The surface that this nanobody covered on its target, a STAS domain-containing protein from Pseudonocardiaceae, was a largely hydrophobic helix face, together with a neighbouring strand, nearby loops and part of a second helix.

Target sequence: MTLYTKVEMDDDEATVTLTGYAGQEAVLTLDQLISAVALLPVRRLVFDLERLTALPSAGIRSLLMAHQTAGPGLRIEITGARGAVAETIQLSGFSGVSAPPIALVA

Starting nanobody: QVQLQESGGGLVQAGGSLRLSCAASGTTFSILTMGWYRQAPGKERELVAGISSDGGARYADSVKSRFTISRDNAKNTVYLQMNSLKPEDTAVYYCAAVDLFGEIKAYWGQGTQVTVSS

Computed backbone of the complex, before any changes:
């Protein structure tokens, strides 16, 4: 099972692309990564999930918590989720009205 | 393999000061973006302060003006000077680092306890 992560930074934006498949064994490592990228010196941080085929619900929770709890001066966005990943996001009880909407792929 | 080790935690009375240190080994320290998170019992982990490789610093609103982050590249160490401590600052403080070379990698320390008594 292989999860690949890449960051591209441009000015005050960063895009973290998650590609492939993550099993339960990757959940802690991914949670540590997702939490740590808030350190990046950017105003906007985008998690791009378009090429992510599967992620356990605990990993999705990590993304949603980061999205909902971003501090002042940092906007965390989630985009491109499809298939099972998008379904898990919808079923996770996400209700953060103060957070930006999550952009799902139709 | 990168390792981060925190030190300087402890018990302090409200209004007091502590300086936390985080020493990094096993990588090129000067390219890392580093910072501090904290987690109090029953709460989510939160960013406290970050410092980029070029020295730009940022802070959570709850600690702004009271805490100062700095780095010493010759000693491979990042510091968090914590002044005017409040009981609400009680938490385990974790050092974290991000390496952007190639695949993004994150590193975390084991944590150091800070307890602020009234």
């Amino acid at each position: 099972m292989t999860l690949y992560t890449k960051v591209e930074m441009d000015d005050d934006e960063a895009t973290v692309t998650l590609t492939g498949y993550a099993g339960q064994e990757a959940v802690l490592t991914l949670d540590q990564l997702i939490s740590a990228v808030a350190l990046l010196p950017v105003r906007r941080l985008v998690f791009d999930l378009e090429r992510l085929t599967a992620l356990p619900s605990a990993g999705i929770r990590s993304l949603l918590m980061a999205h909902q709890t971003a501090g002042p001066g940092l906007r965390i966005e989630i985009t491109g989720a499809r298939g099972a990943v998008a379904e898990t996001i919808q079923l996770s009880g996400f209700s953060g009205v103060s957070a930006p909407p999550i952009a799902l792929v139709a | 393999q990168v390792q981060l080790q925190e030190s300087g935690g402890g018990l302090v009375q409200a209004g007091g000061s502590l300086r936390l240190s985080c020493a990094a080994s096993g990588t090129t320290f000067s390219i890392l973006t580093m910072g501090w998170y904290r987690q109090a019992p029953g709460k989510e982990r939160e960013l406290v302060a970050g410092i980029s490789s070029d020295g730009g610093a940022r802070y959570a609103d709850s600690v702004k003006s009271r805490f100062t982050i700095s780095r010493d590249n010759a000693k491979n160490t990042v510091y968090l000077q914590m002044n005017s401590l409040k009981p609400e600052d009680t938490a385990v403080y974790y050092c974290a680092a991000v390496d952007l070379f190639g695949e993004i990698k994150a590193y975390w320390g084991q944590g150091t306890q800070v307890t602020v008594s009234s």

Nothing was measured in a laboratory: the structures were predicted, and each effect was judged from the computed interface. Residues are numbered sequentially along each chain, not by an antibody scheme.

At the start, the nanobody's framework residues Y37, L47 and W108 lay along the target helix from Q32 to L39, and its R45 formed a salt bridge with target D31. Of its three binding loops, CDR1 touched target L39, CDR2 reached A38 and P41, and CDR3 spanned the helix and the strand from Y4 to V7. This design was the first reference, meaning the best so far, from which each mutant was made and against which it was judged.

The replacement E103R, in CDR3, left predicted binding unchanged and was not kept. Arginine rested against target Y4 as glutamate had, which suggests that charge mattered little to this contact.

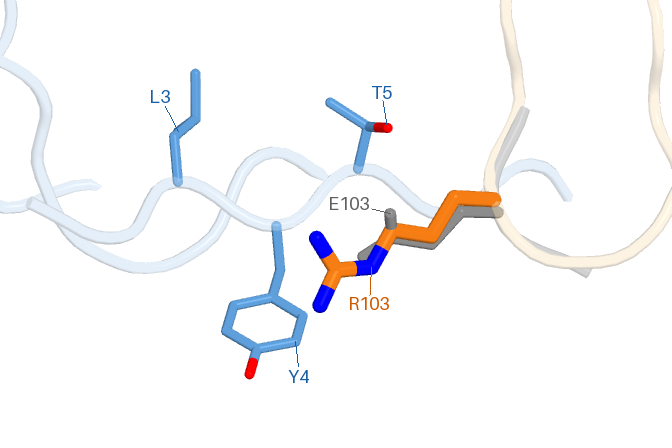
E103R beside target L3, Y4 and T5, with the old side chain gray, the new one orange and target residues blue. Only one of the repeated predictions is pictured each time, with dashes for its possible hydrogen bonds; some don't hold up in repeat predictions, and the text doesn't count them.

With I104A, also in CDR3, the modelled interface improved greatly. Isoleucine had touched target T5, V7 and L33; alanine gave up L33 but formed a backbone-to-backbone hydrogen bond with T5. The smaller side chain probably let the loop settle against the strand. Binder T33 and V98 also gained target L40, and L100 reached target M9. This mutant became the reference.

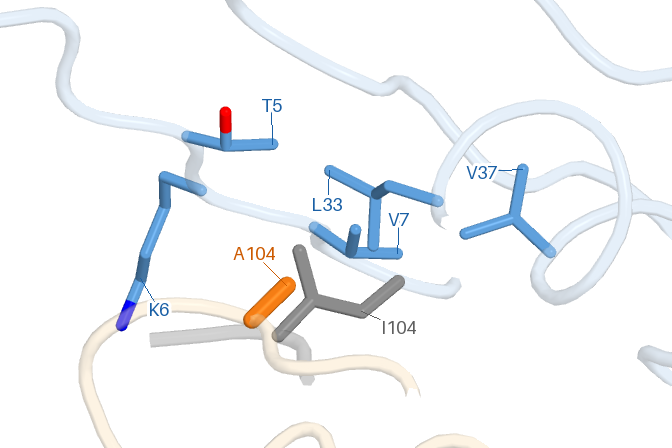
I104A with target T5, K6, V7, L33 and V37.

A mutant combining A96N, A97L and E103S in CDR3 ranked far worse. The alanines had only grazed target L39 and A36, while E103 had met Y4. No reliable binding arrangement emerged, so neither the new contacts nor the responsible replacement could be identified.

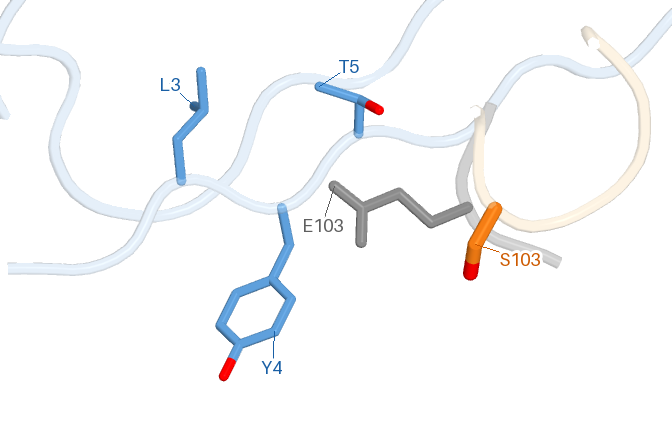
E103S near target L3, Y4 and T5.

V98F was predicted to be very harmful. This CDR3 valine had sat against target A36 and L40, and with phenylalanine the nanobody could not be placed with confidence. An aromatic ring may have been too bulky so close to the helix.

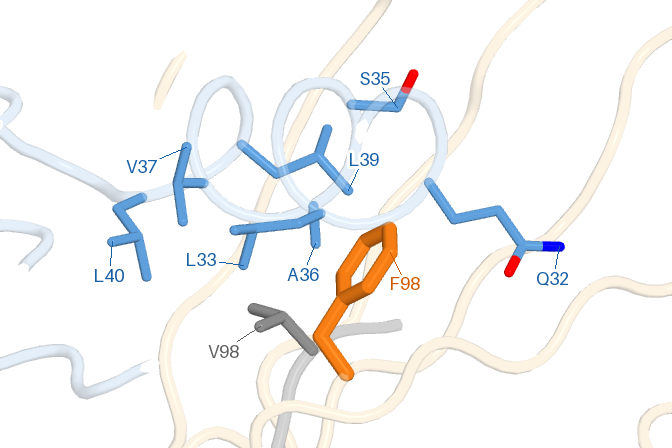
V98F among target residues including A36, V37, L39 and L40.

Pairing T33I in CDR1 with E103H sharply reduced predicted binding. Isoleucine kept threonine's contact with target L40 but exchanged L39 for M9 and P41, while histidine left Y4 to hydrogen-bond with T5 and touch T29. The nanobody shifted, losing the hydrogen bond from its Y37 to target S35 and its R45 salt bridge. The new contacts apparently did not repay those losses.

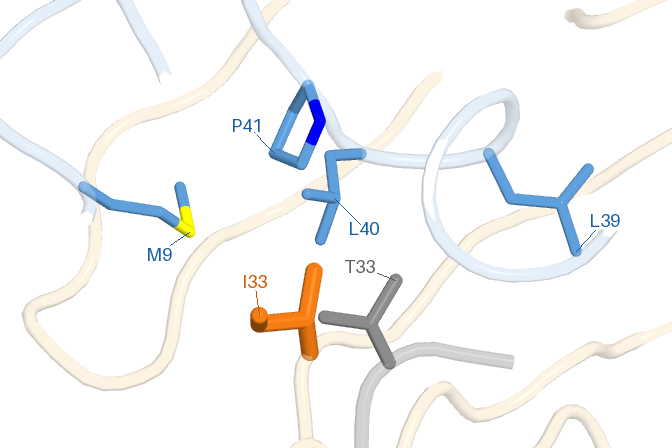
T33I with target M9, L39, L40 and P41.

The CDR2 replacements S52P and R58I together ranked far worse. Serine had touched target P41, and arginine had hydrogen-bonded to the backbone of A38 and V42 while leaning on L74. An isoleucine side chain cannot make such bonds. The nanobody adopted a different pose, with its P52 against target M9 and its I58 against D12.

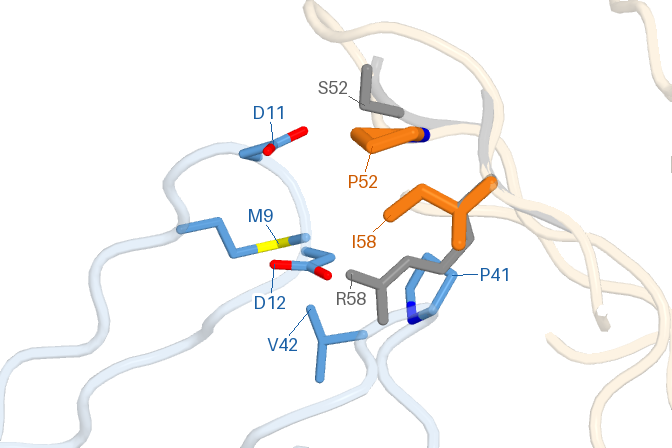
S52P and R58I with target M9, D12, P41 and V42, the old binder laid onto the new pose.

On its own, R58E was predicted to impair binding. Glutamate held no lasting contact with the target, and the R45 salt bridge and the contact of binder S52 with target P41 also disappeared. Arginine can donate hydrogen bonds to backbone carbonyls, whereas glutamate cannot, a likely reason for the loss.

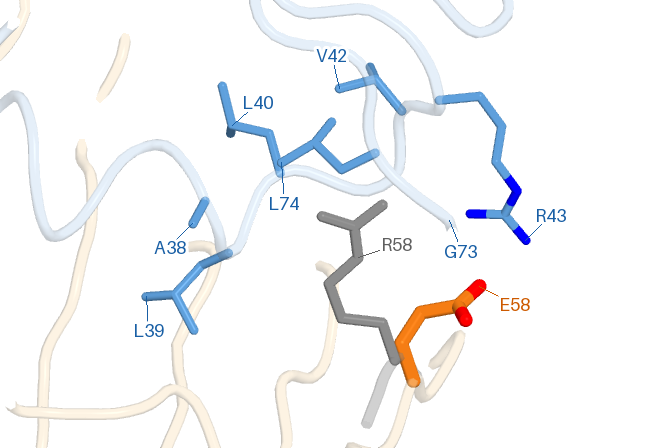
R58E near target A38, L40, V42 and L74.

The modelled interface deteriorated when G35L in CDR1 was combined with S52I and E103L. The new L35 reached target Q32, position 52 moved from P41 to L39, and position 103 stayed on Y4. As the pose shifted, binder T33 lost target L39 and L40, and Y37 lost its hydrogen bond to S35. No single replacement could be blamed.

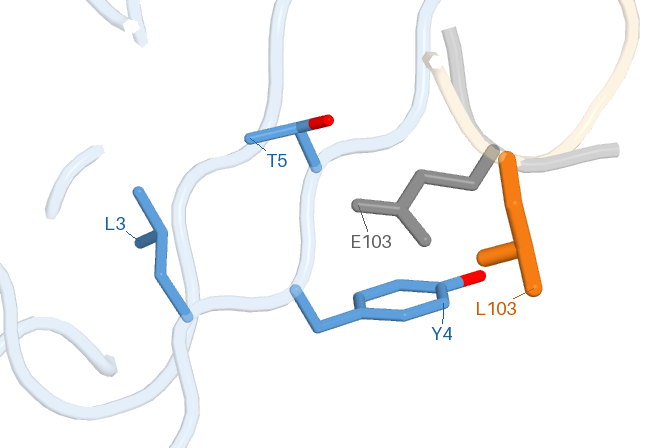
E103L beside target L3, Y4 and T5.

V98P ranked far worse. In place of valine's contacts with target A36 and L40, there was no dependable model of the complex. Proline restricts the backbone and lacks an amide hydrogen, so it may have distorted the base of CDR3.

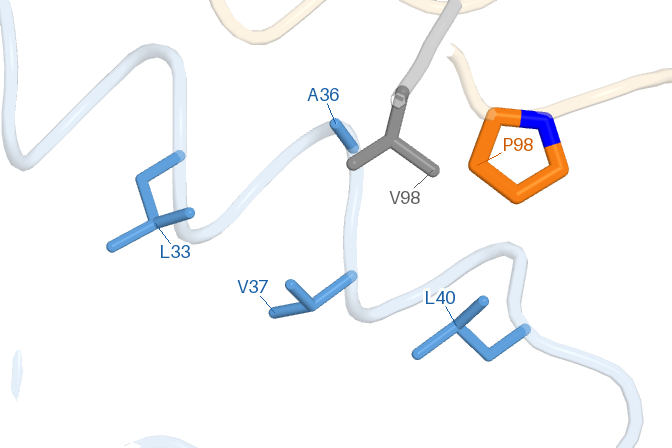
V98P with target L33, A36, V37 and L40.

Together, L100M and E103N in CDR3 were predicted to improve binding. Methionine kept leucine's hydrophobic contacts with target V7, M9 and L40. Asparagine stayed against target Y4 and added two hydrogen bonds, one from its own backbone to Y4 and one to the backbone of T5. A firmer hold on the strand is a plausible explanation, although neither replacement was tested alone. Both were carried into the new reference.

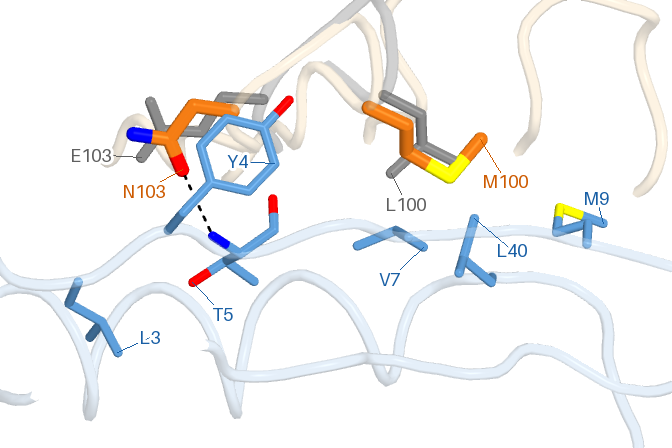
L100M and E103N with target Y4, T5, V7, M9 and L40.

Predicted binding was greatly reduced by K105G in CDR3. Lysine and glycine alike only brushed target L33, so direct contacts did not explain the result. Elsewhere, binder N103 lost its backbone hydrogen bond to target Y4, and R58 lost P41. Glycine's flexibility may have unsettled the loop.

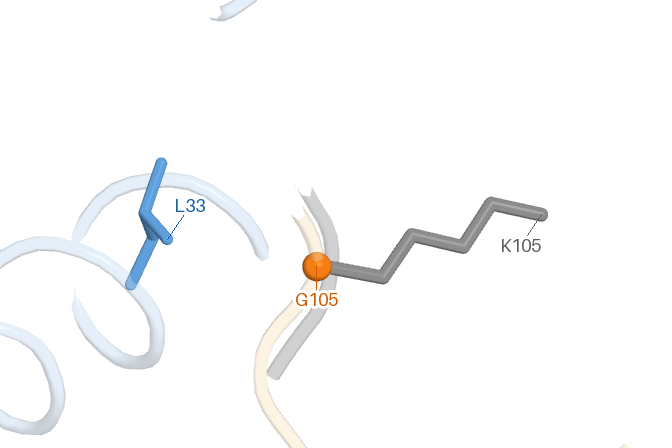
K105G near target L33.

M34I, in CDR1, was predicted to be harmless but brought no gain, and the reference stood. Both side chains had only marginal contact with target L39.

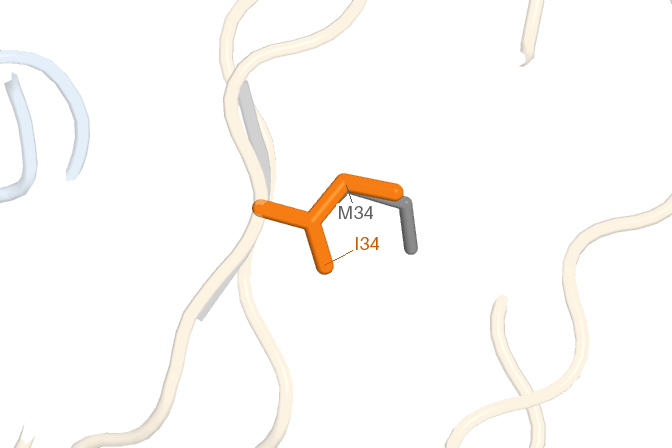
M34I, with no target residue close enough to be drawn.

When V98L accompanied K105G, the mutant ranked about level with the reference and was not kept. Valine had by now touched only target A36, whereas leucine reached A36, V37 and L40; position 105 still hardly met L33. Because K105G alone had ranked far worse, leucine appeared to offset its cost, probably through fuller hydrophobic packing. A neutral result can thus conceal opposing effects.

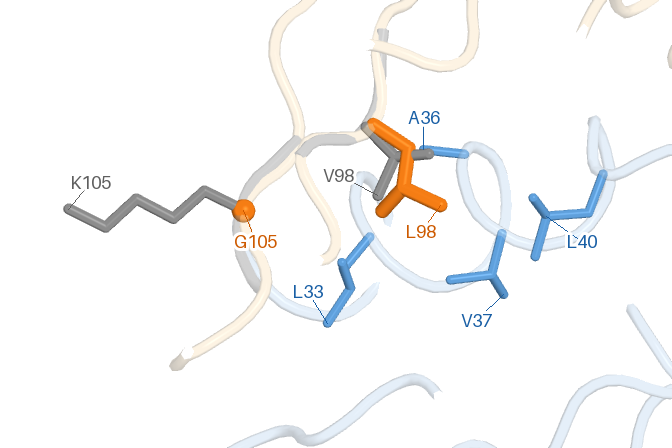
V98L and K105G with target L33, A36, V37 and L40.

G50A and S52E in CDR2, made with G102L in CDR3, were predicted to impair binding severely. G50 had skimmed target L39, S52 had rested on P41, and the backbone of G102 had hydrogen-bonded to Y4. The mutant had no trustworthy pose. Either glycine might have provided necessary room or backbone freedom, but the three effects could not be separated.

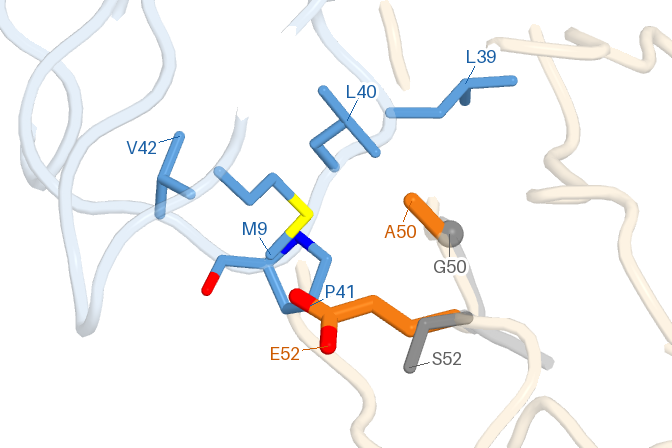
G50A and S52E near target L39, L40 and P41, the mutant laid onto the earlier design's pose.

The CDR2 pair G50T and R58Y ranked far worse. Arginine had lain against target L39, L40, P41 and L74 and bonded to the backbone of L40 and V42, a network that tyrosine would probably struggle to reproduce. Threonine may also have crowded target L39, but the complex was too uncertain to show new contacts.

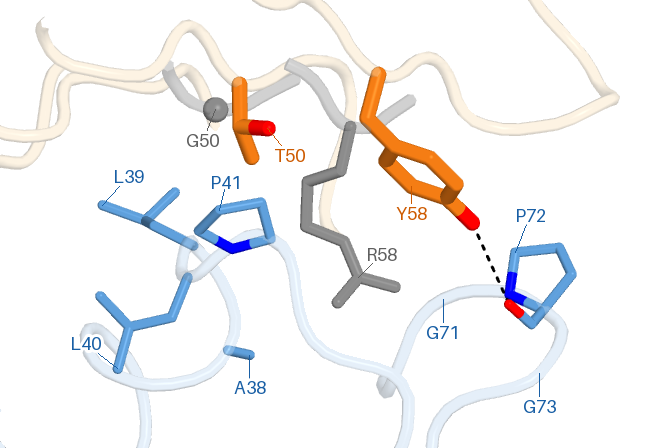
G50T and R58Y with target A38, L39, L40 and P41.

The combination of T28I in CDR1, A57T in CDR2 and V98L was predicted to be helpful. Position 28 made no stable target contact before or after, and position 57 stayed at the fringe of P41. Leucine again extended valine's contact with target A36 to V37 and L40, making it the likeliest contributor, though this mutant did not isolate it. Framework E44 and E46 gained target M65 and T69, while M100 lost M9. All three replacements entered the reference.

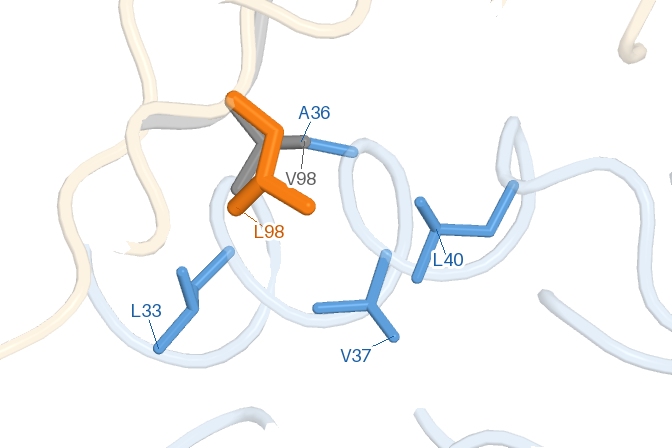
V98L with target L33, A36, V37 and L40.

With G50F and L98Y, the modelled interface deteriorated badly, leaving no credible pose. Aromatic rings had replaced both the glycine near target L39 and the leucine on A36, V37 and L40. Crowding would fit the earlier V98F result, although either replacement could have been responsible.

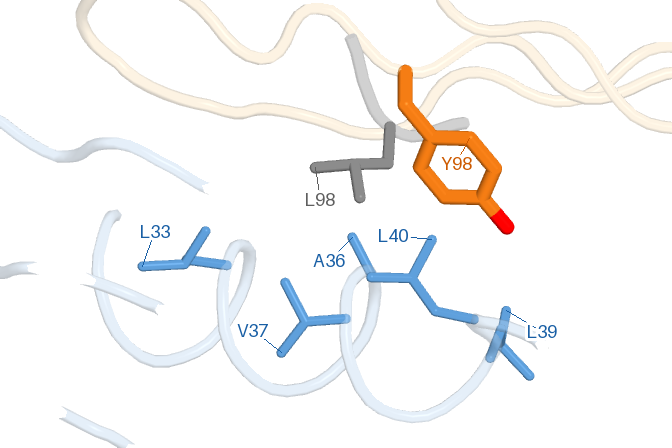
L98Y with target A36, V37, L39 and L40.

A106F, in CDR3, ranked worse. Alanine had touched only target L33, and phenylalanine spread across T29, Q32, L33 and A36. However, binder E44, E46 and L47 lost target M65, T69 and A38, respectively. The ring may have won its local contacts by levering the framework away.

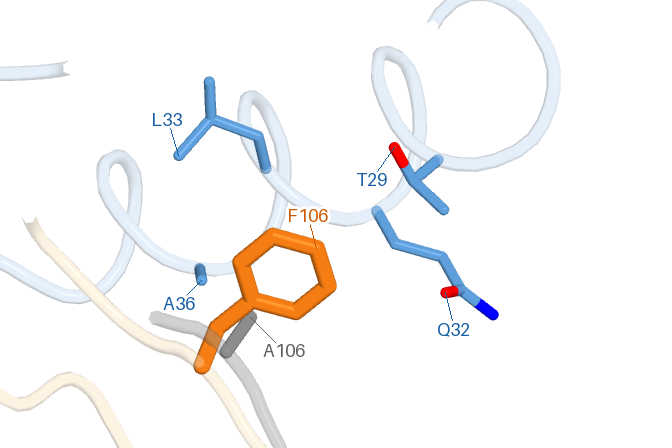
A106F with target T29, Q32, L33 and A36.

Combining G56P and R58Y in CDR2 with the reversion A104I strongly reduced predicted binding. Proline lost glycine's faint contact with target P41, and tyrosine bonded to the backbone of L39 instead of L40 and V42. Isoleucine kept the backbone bond with target T5 and regained V7 and L33, so that bond did not strictly require alanine. Meanwhile, binder T33 lost target L39 and L40, and Y37 lost its packing against S35. The loss could not be assigned to one replacement.

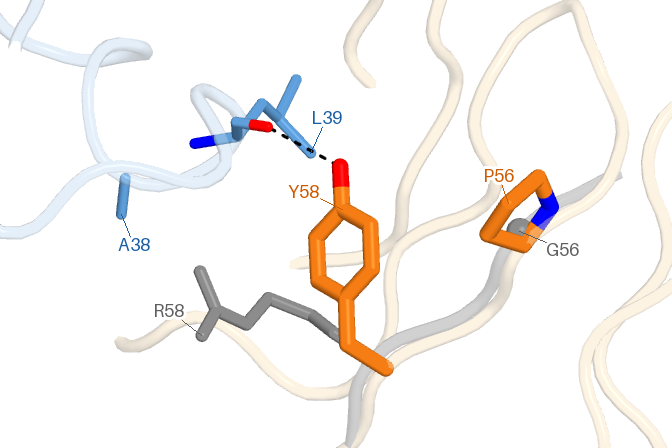
G56P and R58Y near target A38 and L39, the old binder laid onto the new pose.

The best design overall carried T28I, A57T, V98L, L100M, E103N and I104A. It ranked far better than the starting nanobody, and its interface was predicted with confidence.

Final sequence: QVQLQESGGGLVQAGGSLRLSCAASGTIFSILTMGWYRQAPGKERELVAGISSDGGTRYADSVKSRFTISRDNAKNTVYLQMNSLKPEDTAVYYCAALDMFGNAKAYWGQGTQVTVSS

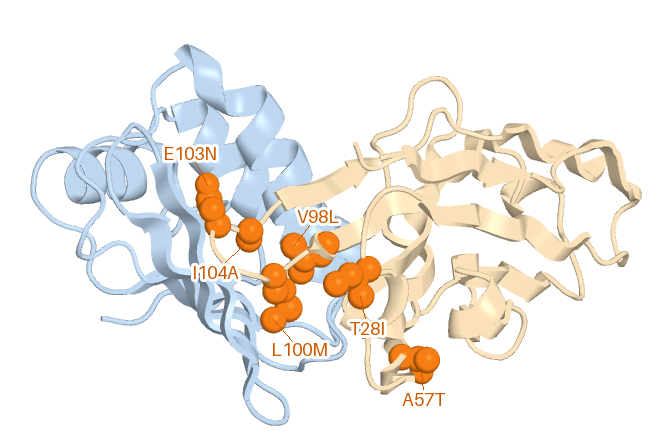
The whole final complex, with the target pale blue, the binder pale orange and side chains that differ from the start as orange spheres.

Against this target, the predictions favored a binder that covered the helix with hydrophobic contacts and hydrogen-bonded to the backbone on either side. Along the target strand at Y4 and T5, they favored a small residue at binder position 104, where alanine gave the clearest single gain, and a hydrogen-bonding asparagine at 103, which arrived together with a methionine at 100 lying on target V7 and L40. Over target A36, V37 and L40, they favored a medium aliphatic side chain such as leucine at 98. At the loop after the helix, arginine at 58 supplied hydrogen bonds to the target backbone, and every mutant that replaced it ranked worse.

The predictions also favored preserving the contacts of binder T33, Y37, L47 and W108 along the helix, and of S52 on target P41. They disfavored an aromatic residue or proline at 98, phenylalanine at 106 and glycine alone at 105, as well as every combination that replaced G50. Extra contacts at one position were of little use when the rest of the nanobody lost its seat on the helix.